Changing a minibinder against an asparagus pentatricopeptide repeat protein

The target was pentatricopeptide repeat-containing protein At1g05600-like isoform X1 from Asparagus officinalis, possibly just one domain of it: MCNRGFRPTVGLYEKKIAALCDDKRVGDAVRALETEMKGRGCVPSVRVYDLIMGGFCKEGKAMRAAEMLKRMERQVGCVAKKESFEIVVNGLLGERKFVEASEVLEKMARRRYWAGGEVYSEVVRGLCCAGRRYEAVLWLEEMASQEKVPEVSAWSSLVSLVCVDHDSVQLSSCLDSVADD

The starting design was a 94-residue minibinder: MDEEFERFQRRLEELERRLERIDEEAEEDDDDDDDDDDEIDKEIFEIIKELVKLFREFLDFVDENNGDSSKEDFEEFAEEFHEIYLEIPEISNQ

Computed backbone of the complex, before any changes:
């Protein structure tokens, strides 16, 4: 007997992957994506990628979520949505990976996906902590051009860096580069 | 060096004067004309944009003049950027 009409539906894999992510088994969800969906020619949906990226962020593995976003962007037939980028940006910010969050924000801006003002303000504060004050100022200019009001704390962070020395100890502490000296 | 620094000071004073004029216009227009609120909001955003741009230019100036003797003056002036930002009125239409 041949079941030619049976193809695992994207919805079936979405439920499986959602359950795996809920059980904190994101690695198994990635295996389901790579070996089961792709191996059977089932094109992963944006929802599947979003579930996995969200799962990685909940496990404190936002860089893995960022890798999944890159995989989604390279997959024909799968177009990342604004919410997809937001999952990754928020995850990276929560792990204090501010430069990487800024890079994802830049991808959003090129697609005309506009983040909320609070996200920009958090990126600005984080870039200031990373010593990237010119990038922070450029994001403040972008906020203003979109008629978004920067939070006072983001402005304060930038103003406090006007006379930062290249070897500032405070910058090293903000970067969590204490391990590097 | 003093001449360029004074130019930054004058430019910031001009932004402060624009902010004061906005406050005066808001008080004079007590009627229910919503069009006035939209125009005020747009001018506030223009002031914010120019304030941020001026600060970026000031950062370049500070970096080009990064001597120990000027640091306190630059930090004191940067606090004026902060104080002016705190006085920007809330946007009427959110």
């Amino acid at each position: 007997m041949c079941n030619r009409g049976f193809r695992p539906t994207v919805g079936l894999y979405e439920k499986k992957i959602a359950a795996l992510c809920d059980d904190k088994r994101v690695g198994d969800a990635v295996r389901a994506l790579e070996t089961e969906m792709k191996g059977r020619g089932c094109v992963p949906s944006v929802r599947v990628y979003d579930l996995i990226m969200g799962g990685f962020c909940k496990e404190g593995k936002a860089m893995r979520a960022a890798e999944m976003l890159k995989r989604m962007e390279r997959q024909v037939g799968c177009v990342a949505k604004k919410e997809s980028f937001e999952i990754v940006v928020n995850g990276l910010l929560g792990e204090r990976k501010f430069v990487e969050a800024s890079e994802v924000l830049e991808k959003m801006a090129r697609r005309r996906y506009w983040a909320g003002g609070e996200v920009y303000s958090e990126v600005v504060r984080g870039l200031c902590c990373a010593g990237r004050r010119y990038e922070a100022v450029l994001w403040l200019e972008e906020m203003a051009s979109q008629e978004k009001v920067p939070e006072v704390s983001a402005w304060s962070s930038l103003v406090s860096l006007v006379c930062v020395d290249h070897d500032s100890v405070q910058l090293s502490s903000c970067l969590d580069s204490v391990a590097d000296d | 060096m003093d001449e360029e620094f004074e130019r930054f000071q004058r430019r910031l004073e001009e932004l402060e004067r624009r902010l004061e004029r906005i406050d005066e216009e808001a008080e004079e227009d007590d009627d229910d004309d919503d069009d006035d609120d939209d125009e005020i909001d747009k001018e506030i955003f223009e002031i914010i944009k120019e304030l941020v741009k001026l600060f970026r230019e000031f950062l370049d100036f500070v970096d080009e003049n990064n001597g120990d003797s000027s640091k306190e003056d630059f930090e004191e002036f940067a606090e004026e950027f902060h104080e002016i930002y705190l006085e920007i009125p809330e946007i009427s239409n959110q």

The binder's second and third helices lay across a largely helical site. The target offered a greasy patch around W155, V159 and V162, alongside polar side chains such as R133, Y134, E141 and S156. Residues numbered above 100 below are the target's, and the rest are the binder's. Nothing was measured in a lab: structures and outcomes alike were computed.

Round 1. The R56F/K71T variant's affinity was estimated to be far below the starting design's. R56, on helix 2, had formed a salt bridge with the target's E141, which phenylalanine cannot do, and K71, on helix 3, had touched C163. The variant could not be placed reliably, so its contacts offered no explanation.

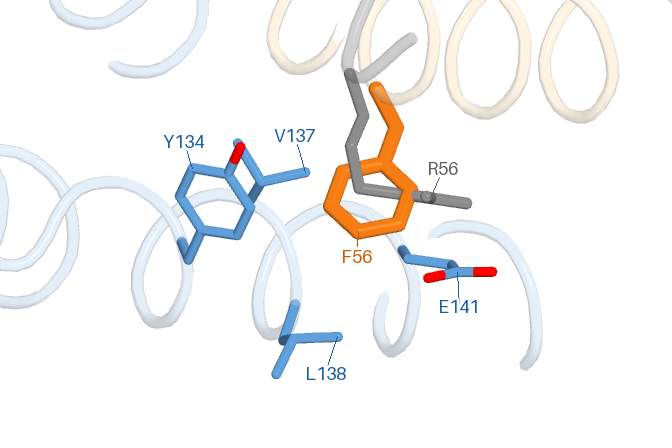
R56F beside the target's Y134, V137 and E141, with the old side chain gray, the new one orange and target residues blue. Here and below, any dashes link polar atoms that lie close in one sampled model; the text follows the consensus of the predictions, so the two can differ.

Round 2. D63E/K71A presumably made the binder much inferior to the starting design. The longer glutamate on helix 2 kept the salt bridge to R133 but lost the hydrogen bond to Y134, and L59 also left that tyrosine. Alanine no longer reached C163. Either loss could have mattered.

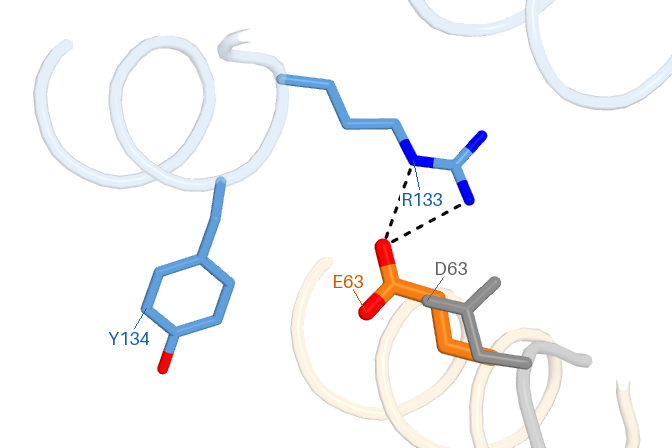
D63E with the target's R133 and Y134.

Round 3. With F45L/Y85P, predicted binding went down. Leucine on helix 2 kept the contact with E147 but dropped V149. Proline on helix 3 still touched W155 but, lacking a hydroxyl, gave up tyrosine's hydrogen bond to the backbone of P150.

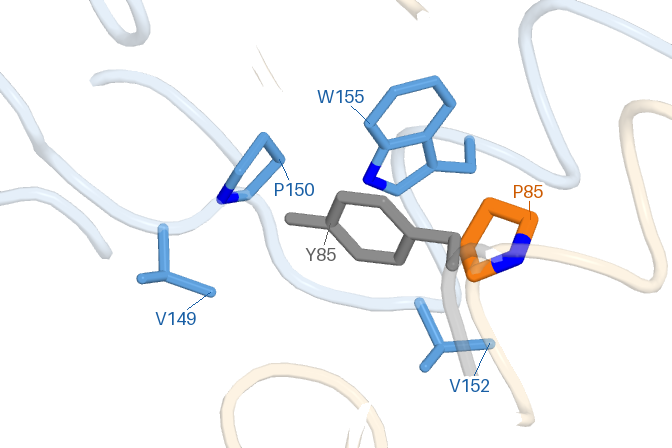
Y85P near the target's P150, V152 and W155.

Round 4. The affinity of E75W/E79I was estimated to be lower than the starting design's. Both new hydrophobic side chains on helix 3 reached the target's C174, but L51 lost W155, and L59 and V62 lost V162. Contact at the edge may have come at the centre's expense.

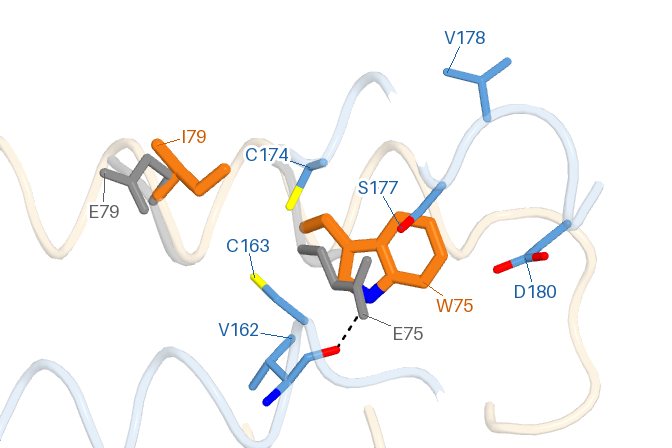
E75W/E79I near the target's C163 and C174, with the old binder laid onto the new pose.

Round 5. V52I/H82D presumably made a superior binder, and it became the best design so far. Isoleucine on helix 2 met L140, E141 and W155, as valine had, with an extra carbon that may have filled the space better. Aspartate on helix 3 kept histidine's hydrogen bond to S156 while trading contact with W155 for V159. Neither change was tested alone.

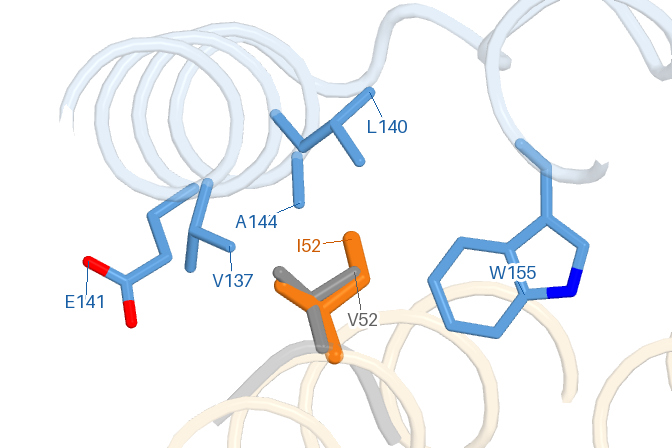
V52I among the target's L140, E141 and W155.

Round 6. For R56H/K71E, predicted binding stayed about level, and the pair was not kept. Histidine replaced the salt bridge to E141 with a hydrogen bond, and glutamate still touched C163. Read alongside rounds 1 and 2, this suggested that a polar partner for E141 and a long side chain at 71 might matter more than positive charge.

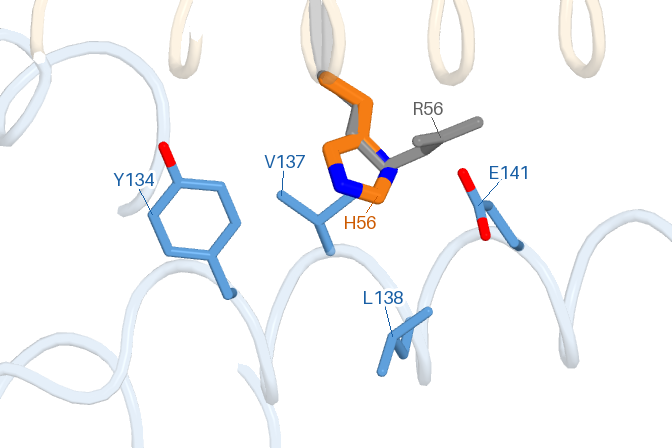
R56H beside the target's Y134, V137 and E141.

Round 7. The F45M/D82E variant's affinity was estimated to be close to that of the best design so far, which stayed in place. Flexible methionine held E147 and V149 and exchanged K148 for A144. Glutamate lost V159 but preserved the hydrogen bond to S156, which either acid could evidently supply.

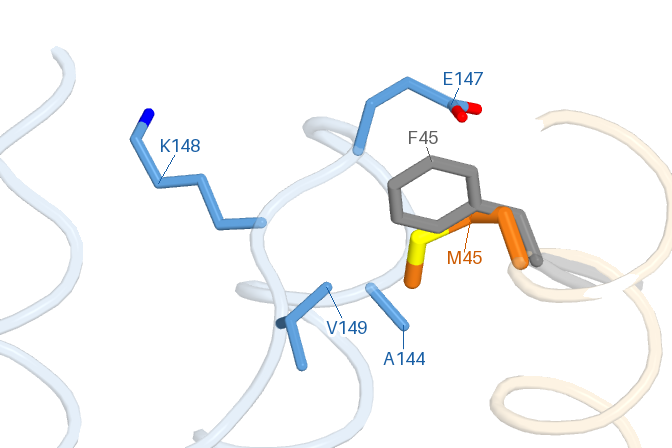
F45M with the target's A144, E147, K148 and V149.

Round 8. K49F/F81Y presumably left the binder far inferior to the best design so far. Phenylalanine on helix 2 still touched A144. Tyrosine on helix 3 stayed against W155 and V159, but the backbone hydrogen bond to W155 disappeared, as did F55's contact with that ring. The added hydroxyl may have fitted poorly in these greasy surroundings.

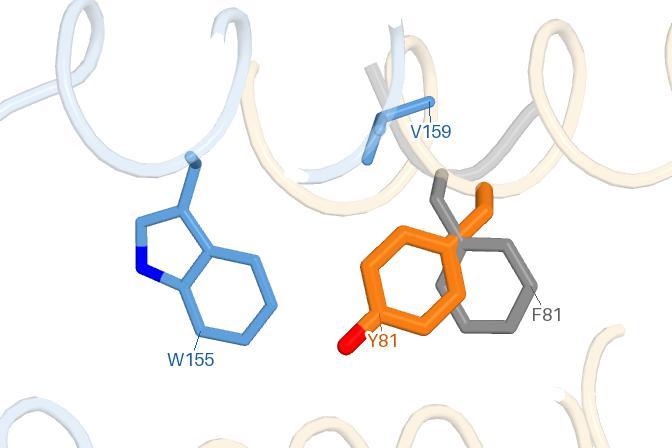
F81Y against the target's W155 and V159.

Round 9. With L51F/F58P, predicted binding fell sharply. These helix 2 residues had rested against W155 and V162 respectively. A bulkier ring at 51 might have crowded the interface, and proline removed the aromatic ring at 58, but the modelled complex was too uncertain to tell.

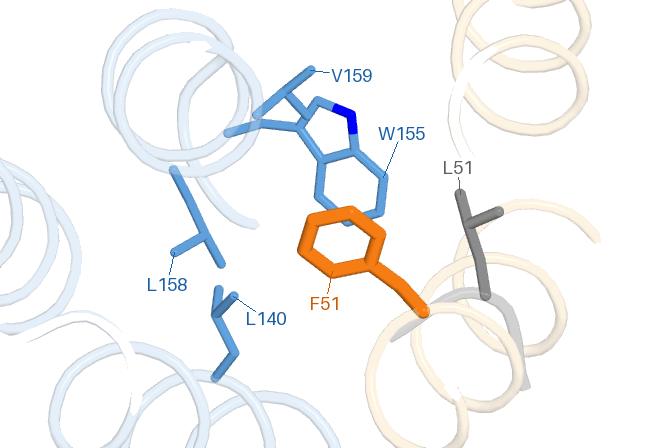
L51F near the target's L140, W155 and L158.

Round 10. The affinity of F45R/N66F was estimated to be higher, and this variant took over as the best design so far. Arginine gave up K148 and V149 but donated a hydrogen bond to the backbone of E147. In the loop after helix 2, asparagine had made no lasting contact, whereas phenylalanine lay against C163 and H166. K71 also gained a salt bridge with D167. Both ends of the interface thus found new holds, though the credit could not be divided.

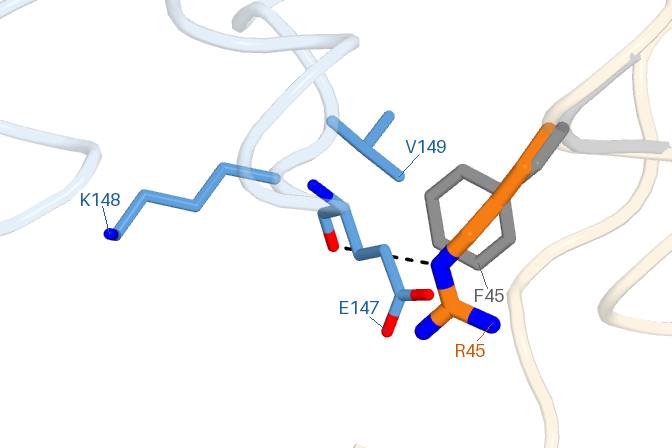
F45R beside the target's E147, K148 and V149.

Round 11. F58Q/D63H presumably made the binder much weaker than the best design so far. Polar glutamine lost phenylalanine's hydrophobic contact with V162. Histidine kept a hydrogen bond to Y134 and removed the like-charge pairing with D165, but sacrificed the salt bridge to R133. D60 also lost its hydrogen bonds to Y134.

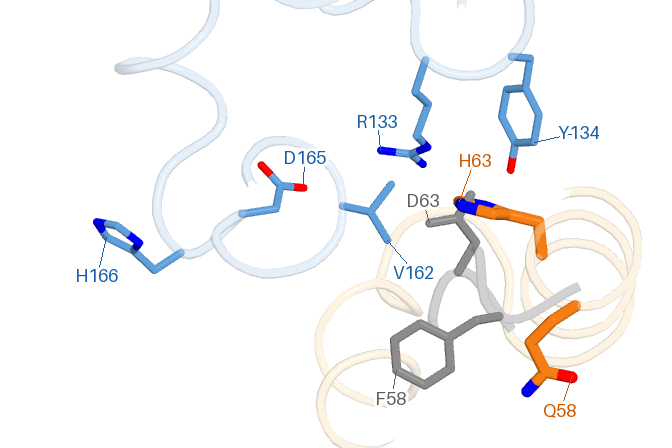
F58Q/D63H near the target's R133, Y134, V162 and D165.

Round 12. For D82W/Y85M, predicted binding dropped steeply. Tryptophan spread over V152, W155, S156 and V159 but lost the hydrogen bond to S156. Methionine retained only W155, with no bond to P150. L51 and F55 also left W155, so the added bulk may have disturbed the central packing.

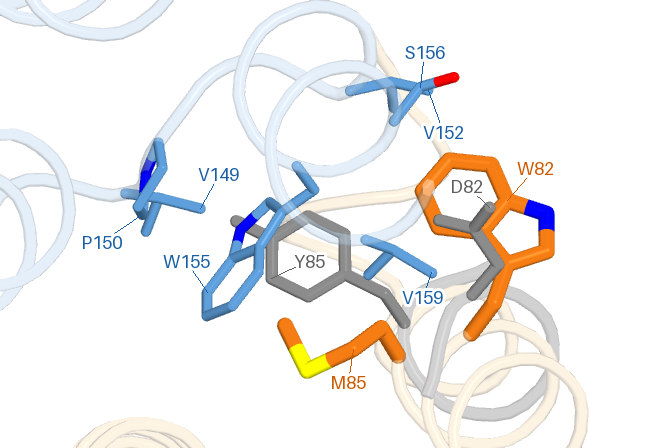
D82W/Y85M near the target's P150, W155 and S156.

Round 13. The F55W/F58Y variant's affinity was estimated to be far below that of the best design so far. F55, on helix 2, had nestled against W155, L158 and V159, with F58 on V162. Larger, more polar rings may not have suited this patch, although no dependable binding arrangement emerged to show it.

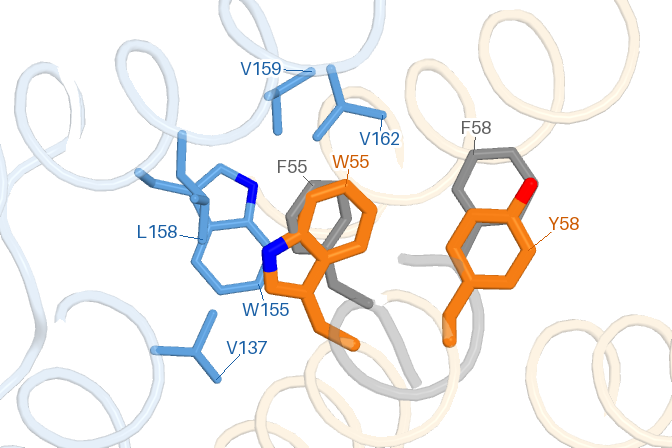
F55W/F58Y near the target's W155, L158, V159 and V162.

Round 14. F66L/Y85I presumably made a much poorer binder than the best design so far. The smaller leucine touched C163 but not H166. Isoleucine, like proline and methionine before it, kept only W155, hinting that tyrosine's reach and hydroxyl were needed to engage P150.

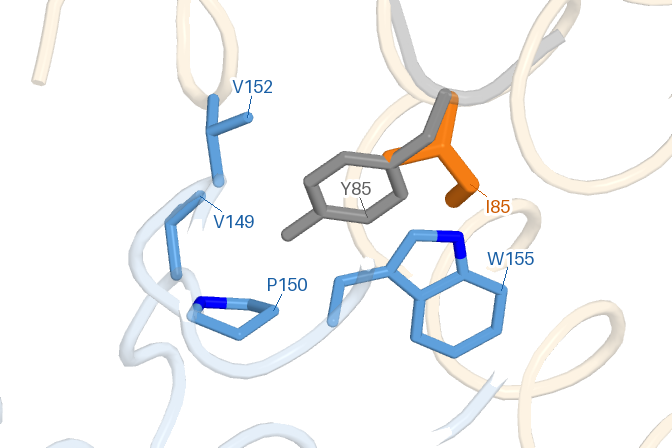
Y85I near the target's P150, V152 and W155.

Round 15. With K53P/F74Y, predicted binding held roughly steady, and neither change was carried forward. Proline touched E141, which lysine had only grazed, and tyrosine on helix 3 met C163 as phenylalanine had. Proline usually strains a helix, and the contacts did not explain why helix 2 tolerated it here.

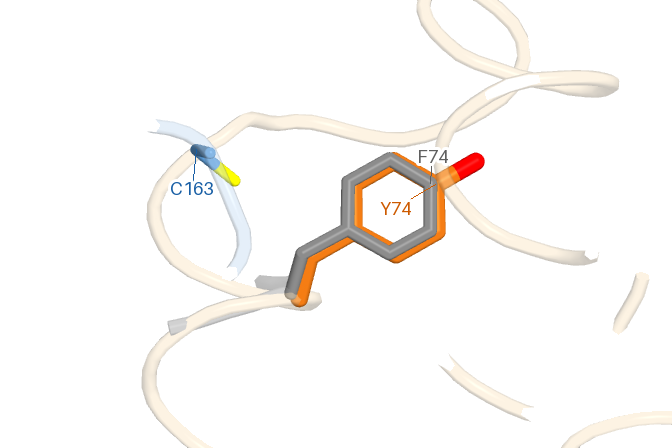
F74Y beside the target's C163.

Round 16. The affinity of K49V/F55H was estimated to be far lower than that of the best design so far. The short valine hardly reached A144, and R45 lost its hydrogen bond to E147. Histidine kept all of F55's partners, but burying a polar ring among hydrophobic side chains was probably costly.

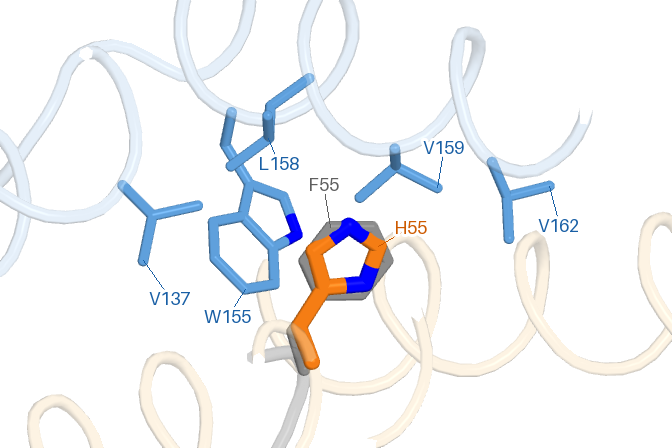
F55H among the target's W155, L158 and V159.

Round 17. L51R/I91T presumably left the binder far behind the best design so far. L51 had touched W155, and I91, in the tail, had touched V149. Neither polar replacement held on to the target, and the binder sat differently, consistent with the loss of hydrophobic anchors.

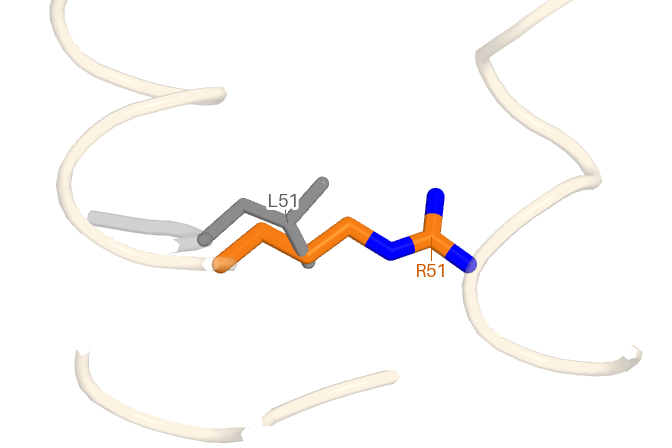
L51R, with the old binder laid onto the new pose and no target residue close enough to draw.

Round 18. For L59F/D63L, predicted binding declined. Phenylalanine on helix 2 added contact with V137 but lost the backbone hydrogen bond to Y134. Leucine brushed Y134 but could neither hydrogen-bond to it nor pair with R133. The extra hydrophobic contact apparently did not repay those polar losses.

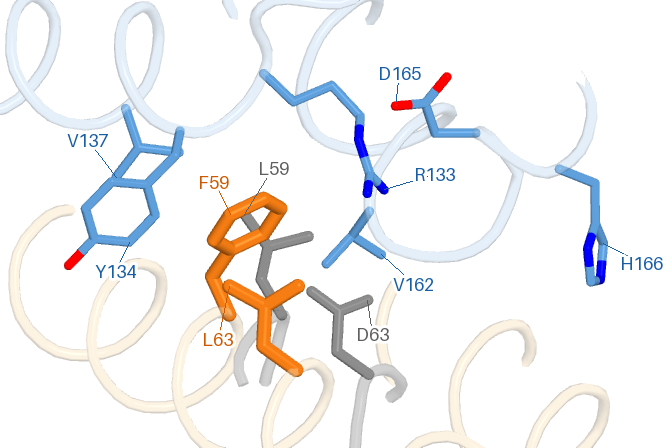
L59F/D63L near the target's R133, Y134 and V137.

The best design overall came from round 10 and carried F45R/V52I/N66F/H82D. Its modelled interface was confident, and it was predicted to bind far better than the starting design: MDEEFERFQRRLEELERRLERIDEEAEEDDDDDDDDDDEIDKEIREIIKELIKLFREFLDFVDENFGDSSKEDFEEFAEEFDEIYLEIPEISNQ

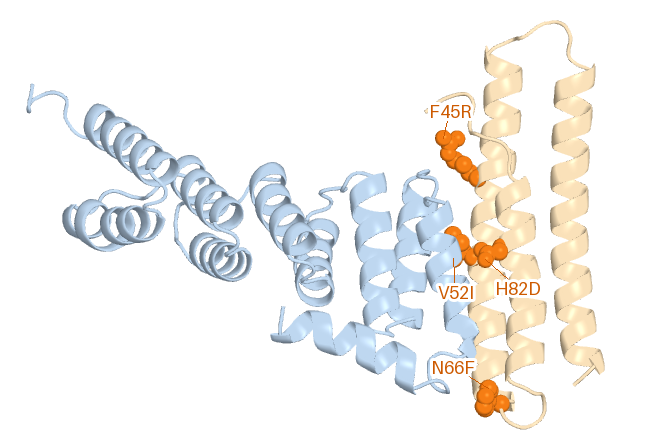
The final complex, with the target pale blue, the binder pale orange and side chains that differ from the start as orange spheres.

Because changes came in pairs, the preference at any one position remained an inference. At the centre, the predictions favored hydrophobic side chains against the target's patch from W155 to V162: leucine at 51 and phenylalanine at 55, 58 and 81, with isoleucine at 52 beside L140. Around these they favored well-placed polar partners: aspartate at 63 for R133 and Y134, arginine or histidine at 56 for E141, an acid at 82 for S156, and tyrosine at 85 for the backbone of P150. At the ends, they favored arginine at 45 by E147 together with phenylalanine at 66 by C163 and H166, while keeping a long side chain at 71.

The predictions weighed against enlarging the central side chains or making them polar, trading hydrogen bonds for hydrophobic bulk, and gaining edge contacts at the cost of those with W155 and V162.